User: The target is a PE domain-containing protein from Rhodococcus sp. WMMA185, possibly just one domain of it. How does this 76-residue minibinder sit on it?

Starting design: DIEVLKKQIKIIKKLLKKTSNEKHRAEAKAAIKFAKKALKKIEIIESIDPNSKKVKILIKKIKRLLKLLIEEMKKS

Target: MVQVEPDKVRDLAERTRRSGDRVGELAPVTDGVSPIPAMTGSAFAAALEDTALAVDRVVAYHRDVLHEFAGQAEQNAIRYEQTDNDNALSLNEVSLR

Computed backbone of the complex, before any changes:
Amino acid sequence: MVQVEPDKVRDLAERTRRSGDRVGELAPVTDGVSPIPAMTGSAFAAALEDTALAVDRVVAYHRDVLHEFAGQAEQNAIRYEQTDNDNALSLNEVSLR
Amino acid sequence: DIEVLKKQIKIIKKLLKKTSNEKHRAEAKAAIKFAKKALKKIEIIESIDPNSKKVKILIKKIKRLLKLLIEEMKKS
Repeated sequence: MVQVEPDKVRDLAERTRRSGDRVGELAPVTDGVSPIPAMTGSAFAAALEDTALAVDRVVAYHRDVLHEFAGQAEQNAIRYEQTDNDNALSLNEVSLR
Repeated sequence: DIEVLKKQIKIIKKLLKKTSNEKHRAEAKAAIKFAKKALKKIEIIESIDPNSKKVKILIKKIKRLLKLLIEEMKKS
């Protein structure tokens, strides 16, 4: 079985987290709103507001998925490092005896 | 296809210069501001996940929205 390299997993996690940050760094489309998108009584204004909410939902979805994946990869890298350290310490103890 | 959205924004900008209808002017300004912001976010997402089904549906929704405005502005 091929062992996972913790440094490669950590690098993937960092790149993924930066991608999620890029997706989420721009202000919501609904932020800083002129009155027109919030106005009632205009069919276009209502459709614009609905569409703006849909954009923000899709952005949030992609950001959250990327951040969750990055977090899992980071935790996996930590677990692999702990296993390697435990094995190295156990071997050193045997050698000293 | 984000190229269609960019063309629609250009058309709305041209119509905005020609119309004196204050409702259409307000709607066009709001649409241009919205579409520019939405395109920036979409381009970032597409650079990461070019086959996102959610983004494809979103682009179609935006295209339909801008088409409605263009048709309405041309009626006046």

Model: The binder lays its second and third helices over a largely hydrophobic surface. On helix 2, F34 rests among target V29, L48, T51, A52 and V55, while I45 meets target V23, V59 and H62. On helix 3, L58 covers target A54, V55 and V58, and L65 and L69 meet target F44. All structures and binding changes here are computed predictions, not lab measurements. Each step is compared with the reference, the best design so far, initially this one.

User: Binder K33, on helix 2, only grazes target G32. True or false: K33V weakens predicted binding.

Model: False; predicted binding barely shifts. V33 has no lasting target contact, suggesting that the lysine contributes little. The reference keeps K33.

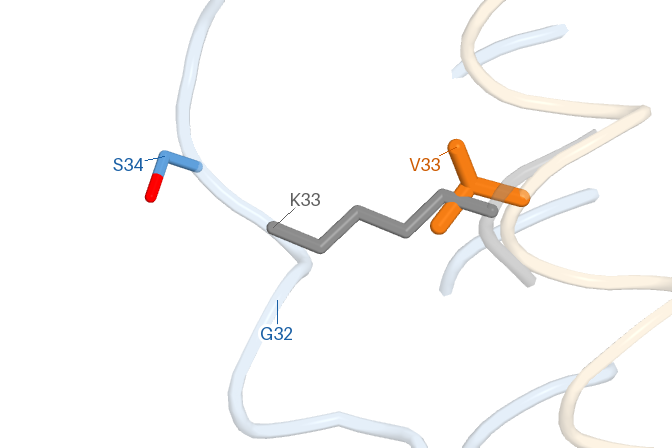
K33V near target G32 and S34, with the old side chain gray, the new one orange and target residues blue. In every panel, a dashed line is a polar contact in that particular model; only those that persist from model to model count as bonds in the text.

User: Binder K61, on helix 3, forms a salt bridge with target D50 and lies against T51 and A54. How would you describe the impact of K61Y?

Model: Negative, the prediction says. Y61 holds none of those contacts. A rigid, uncharged ring may suit this spot beside an acidic residue less well than a flexible, positive chain. K61 stays.

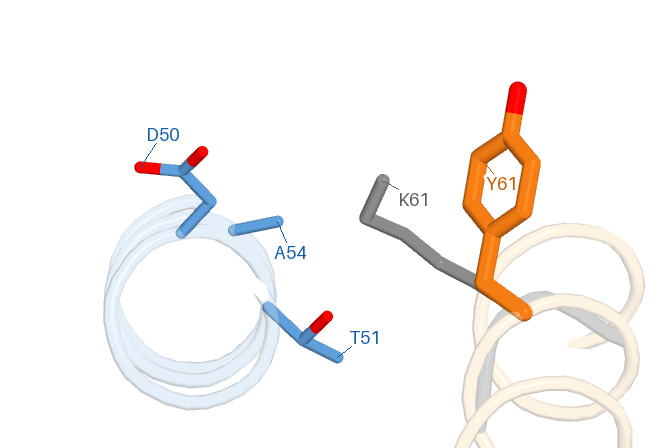
K61Y with target D50, T51 and A54.

User: Binder K23, on helix 2, brushes target S42. Is the expected effect of K23N on affinity enhancing, neutral or detrimental?

Model: Neutral. N23 brushes target A38 instead, and binder K33 settles against target G32. Trading one marginal contact for another seems to matter little, and the reference stands.

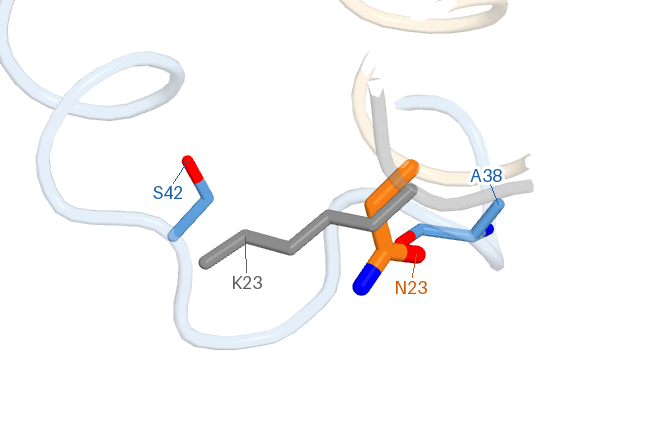
K23N beside target A38 and S42.

User: Binder E27, on helix 2, hydrogen-bonds to target S42 and leans on F44. Would E27T tighten or loosen the modelled grip?

Model: Loosen it. T27 still meets F44 but lacks the hydrogen bond, probably because threonine is too short. Binder F34 gains target V33, while binder A31 loses target F44 and binder K61 loses target A54, so the cost may extend beyond that bond. E27 is retained.

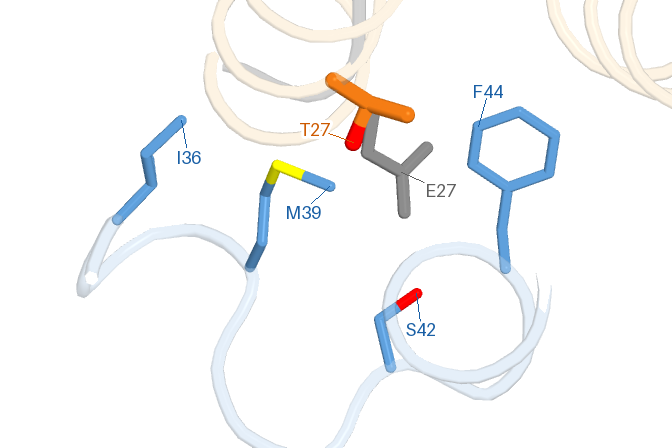
E27T among target I36, M39, S42 and F44.

User: Binder A26, on helix 2, has no consistent partner on the target. True or false: A26L makes a weaker binder.

Model: False; computed binding hardly moves. The leucine reaches target I36, but that added hydrophobic contact brings no evident benefit, and the replacement is not kept.

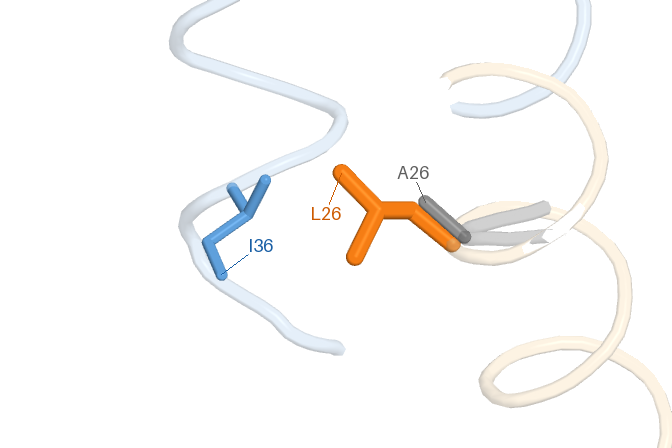
A26L next to target I36.

User: Binder L65, on helix 3, nestles against target F44, A47, L48 and T51. What impact is L65F expected to have?

Model: Negligible, most likely. F65 keeps all but T51. Binder A30, K33 and F34 gain target F44, G32 and V33 respectively, while binder A31 leaves target F44 and binder E27 loses its bond to target S42. Gains may offset losses, and that bond appears dispensable in this setting. L65 stays.

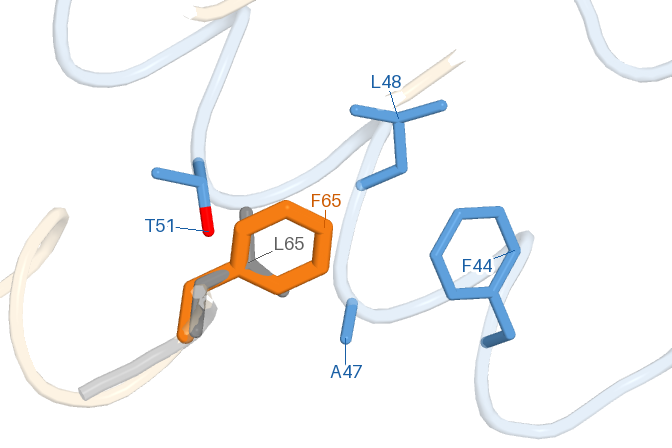
L65F with target F44, A47, L48 and T51.

User: Binder F34 sits among target V29, L48, T51, A52 and V55. Classify F34L: enhancing, neutral or detrimental?

Model: Neutral for predicted affinity. L34 gives up only V55, and binder K33 picks up target G32. A smaller hydrophobic side chain apparently fills enough of this patch. The reference retains F34.

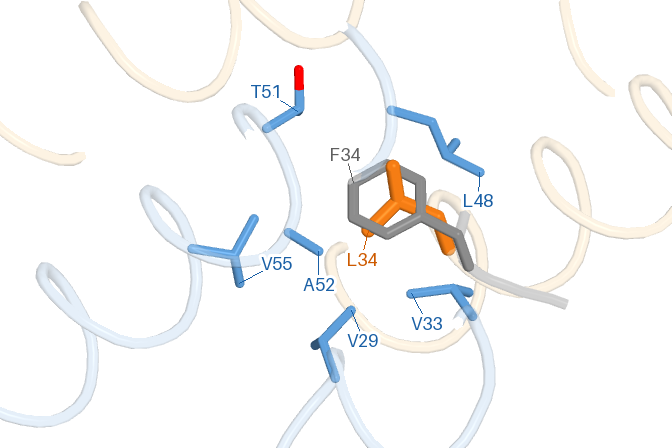
F34L amid target V29, V33, L48, T51, A52 and V55.

User: Binder D49, in the loop between helices 2 and 3, skims target H62. Would D49N tighten or loosen the grip?

Model: Neither, by the prediction. N49 skims H62 just as lightly, so the negative charge seems unimportant here. The reference is unchanged.

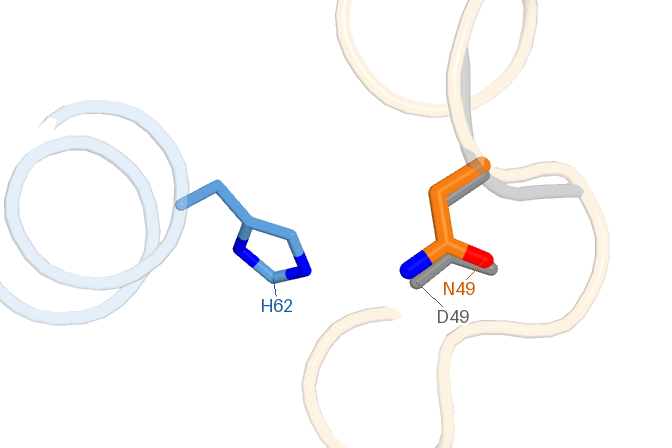
D49N near target H62.

User: Binder K41, on helix 2, hydrogen-bonds to the backbone of target L26 and A27 and presses against L26, V29 and V59. True or false: K41A weakens binding.

Model: False, it is predicted to bind more strongly. A41 touches only L26. Binder K33 gains target G32, while binder A38 loses target V55 and binder I44 loses target V23. These contacts do not explain the gain. One possibility is that burying a long, charged side chain among hydrophobic residues costs more than its hydrogen bonds repay. The K41A design becomes the reference.

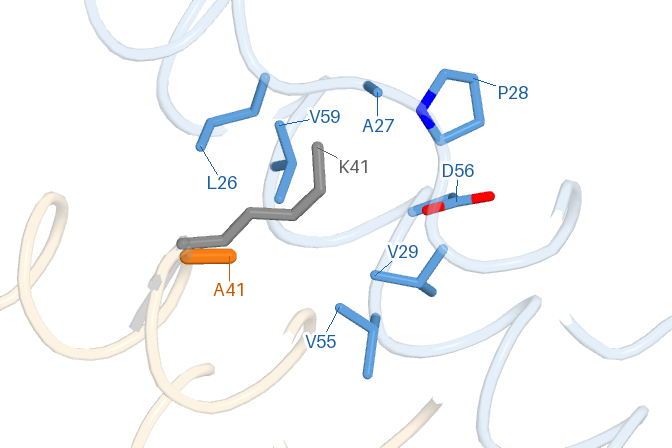
K41A with target L26, A27, P28, V29, V55, D56 and V59.

User: In this reference, binder K61 lies against target D50, T51 and A54 and still forms its salt bridge. How would you describe the impact of K61R?

Model: Negligible, as modelled. R61 contacts only T51. Since the salt bridge disappears without an evident penalty, its loss alone probably does not explain the tyrosine result. K61 remains.

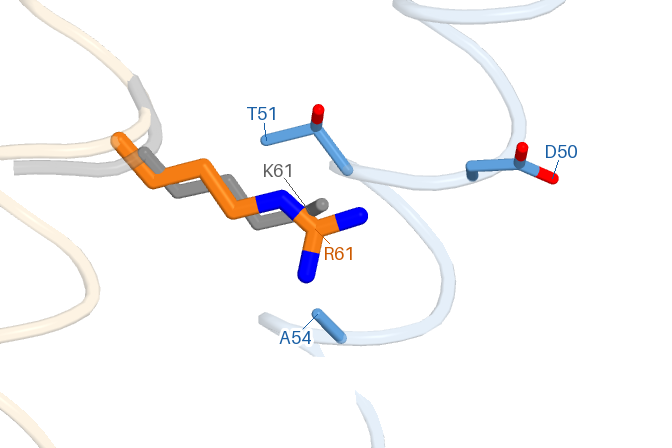
K61R beside target D50, T51 and A54.

User: Binder I48, on helix 2, rests on target S19 and L66. How would you classify the effect of I48H on affinity?

Model: Detrimental, according to the prediction. H48 keeps both partners and adds a hydrogen bond to S19, while binder K23 and I44 gain target S42 and V23 respectively. Added contacts cannot account for a decline, but a polar ring may suit the surface around L66 less well than isoleucine does. I48 stays.

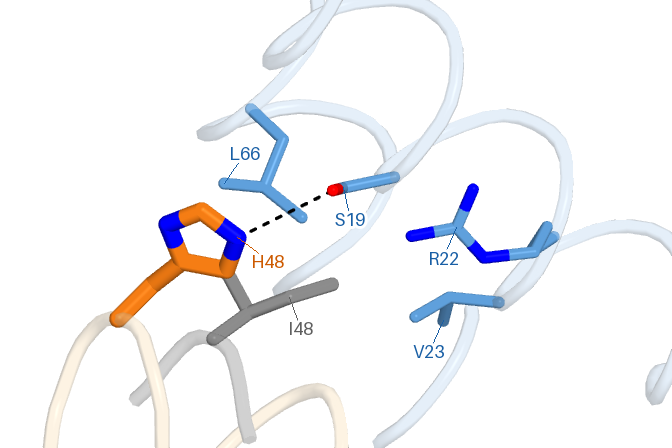
I48H among target S19, R22, V23 and L66.

User: Binder L68, on helix 3, only just reaches target F44. Would L68F tighten or loosen the computed hold?

Model: Neither, likely. F68 makes fuller contact with F44, but several binder residues already cover that ring, so another may add little. The reference keeps L68.

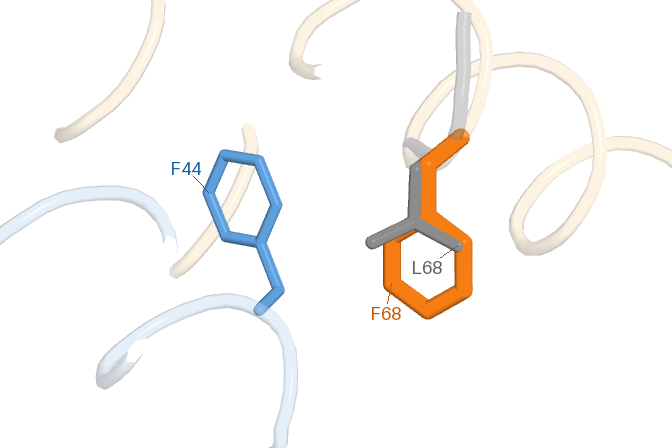
L68F next to target F44.

User: Binder I44, on helix 2, now rests only on target L26. True or false: I44L makes a weaker binder.

Model: False, predicted binding strengthens. L44 spans target R22, V23 and L26. Binder K23 also meets target S42, and binder K37 hydrogen-bonds to the backbone of target D31. Leucine branches farther from the backbone than isoleucine, which may place its bulk better on this patch. I44L joins K41A in the reference.

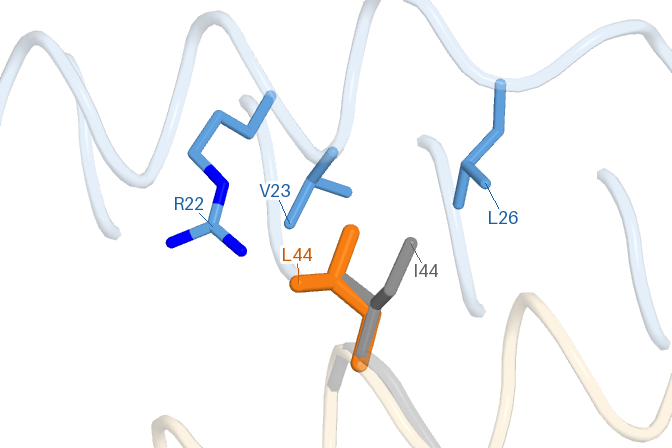
I44L with target R22, V23 and L26.

User: Binder K23 now lies against target S42. What is the expected impact of K23R?

Model: Most likely negligible. R23 keeps S42 and hydrogen-bonds to the backbone of target T40, while binder K37 loses its bond to target D31. The two may cancel, though the asparagine result also suggests a tolerant position. K23 is retained.

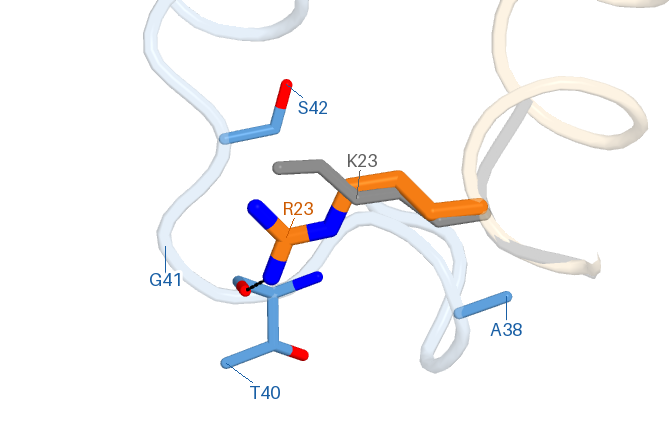
K23R near target A38, T40, G41 and S42.

User: With I44L in place, binder K61 contacts only target T51. Is K61R enhancing, neutral or detrimental at this step?

Model: Neutral again for modelled affinity. R61 makes only glancing contact with target D50, T51 and A54. The lysine already lacks its salt bridge here, so there is probably little to lose. The reference stands.

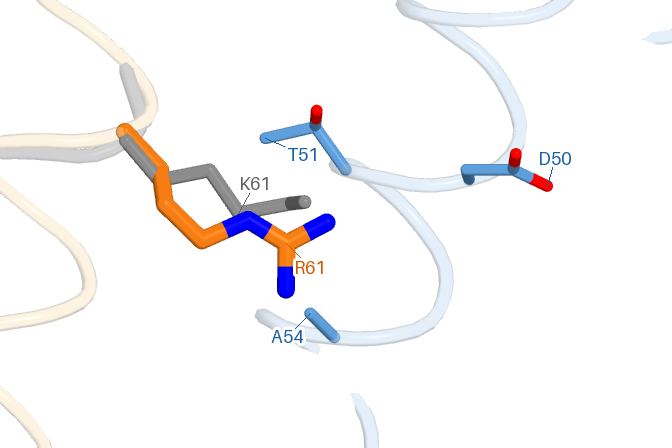
K61R alongside target D50, T51 and A54.

User: Binder L16, on helix 1, makes no sustained contact with the target. Would L16K tighten or loosen the grip?

Model: Neither is predicted. K16 also stays off the target, which likely explains the indifference. Binder K37 loses its bond to target D31 without apparent cost. The replacement is not carried forward.

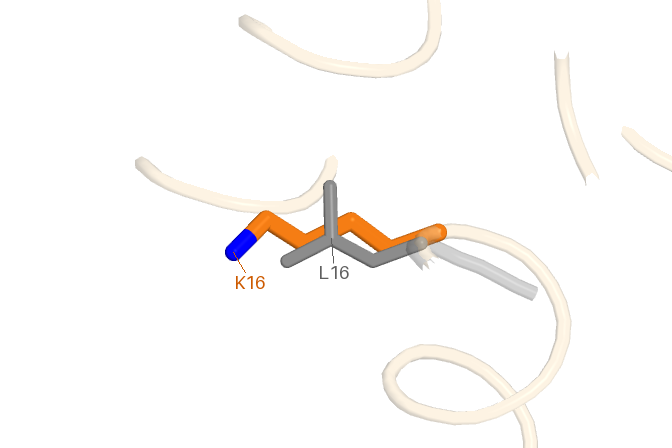
L16K, with no target residue close enough to be drawn.

User: Which design is best overall?

Model: The one carrying K41A and I44L. Its predicted binding is far better than the starting design's, and its interface is modelled with confidence.

Final design: DIEVLKKQIKIIKKLLKKTSNEKHRAEAKAAIKFAKKALKAIELIESIDPNSKKVKILIKKIKRLLKLLIEEMKKS

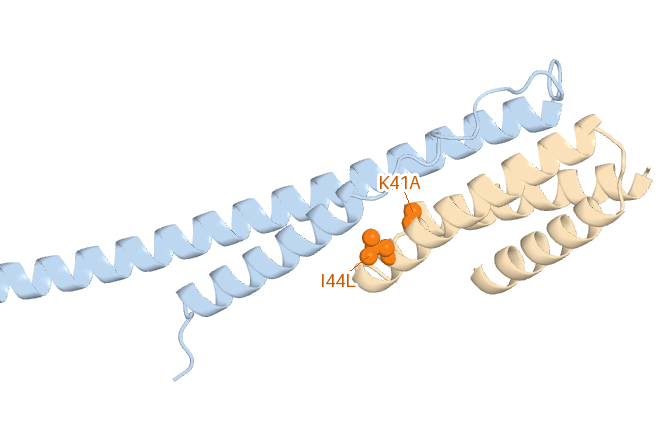
The whole final complex, with the target pale blue, the binder pale orange and the K41A and I44L side chains as orange spheres.

User: What does this target want from a binder?

Model: The predictions favor a hydrophobic face built from two helices. Binder F34, L58 and L65 cover the target stretch from F44 to V58, with A31 and L69 also flanking target F44. Binder L44, I45 and I48 cover the patch around target V23, L26, V59 and L66.

On the binder, they favor small alanine over lysine at 41, leucine over isoleucine at 44, and aliphatic isoleucine at 48. Leucine and phenylalanine serve about equally at 34 and 65. Among polar positions, 27 does better with glutamate, long enough to reach target S42, and 61 accepts either lysine or arginine. Positions 31, 45, 58 and 69 are never varied, so their roles rest on modelled contacts alone.

The replacements to avoid are threonine at 27, histidine at 48 and tyrosine at 61. Extra contacts from 23, 26 or 68 bring no predicted gain, so a good fit on the hydrophobic surface seems to matter more than added hydrogen bonds or bulk at the edges.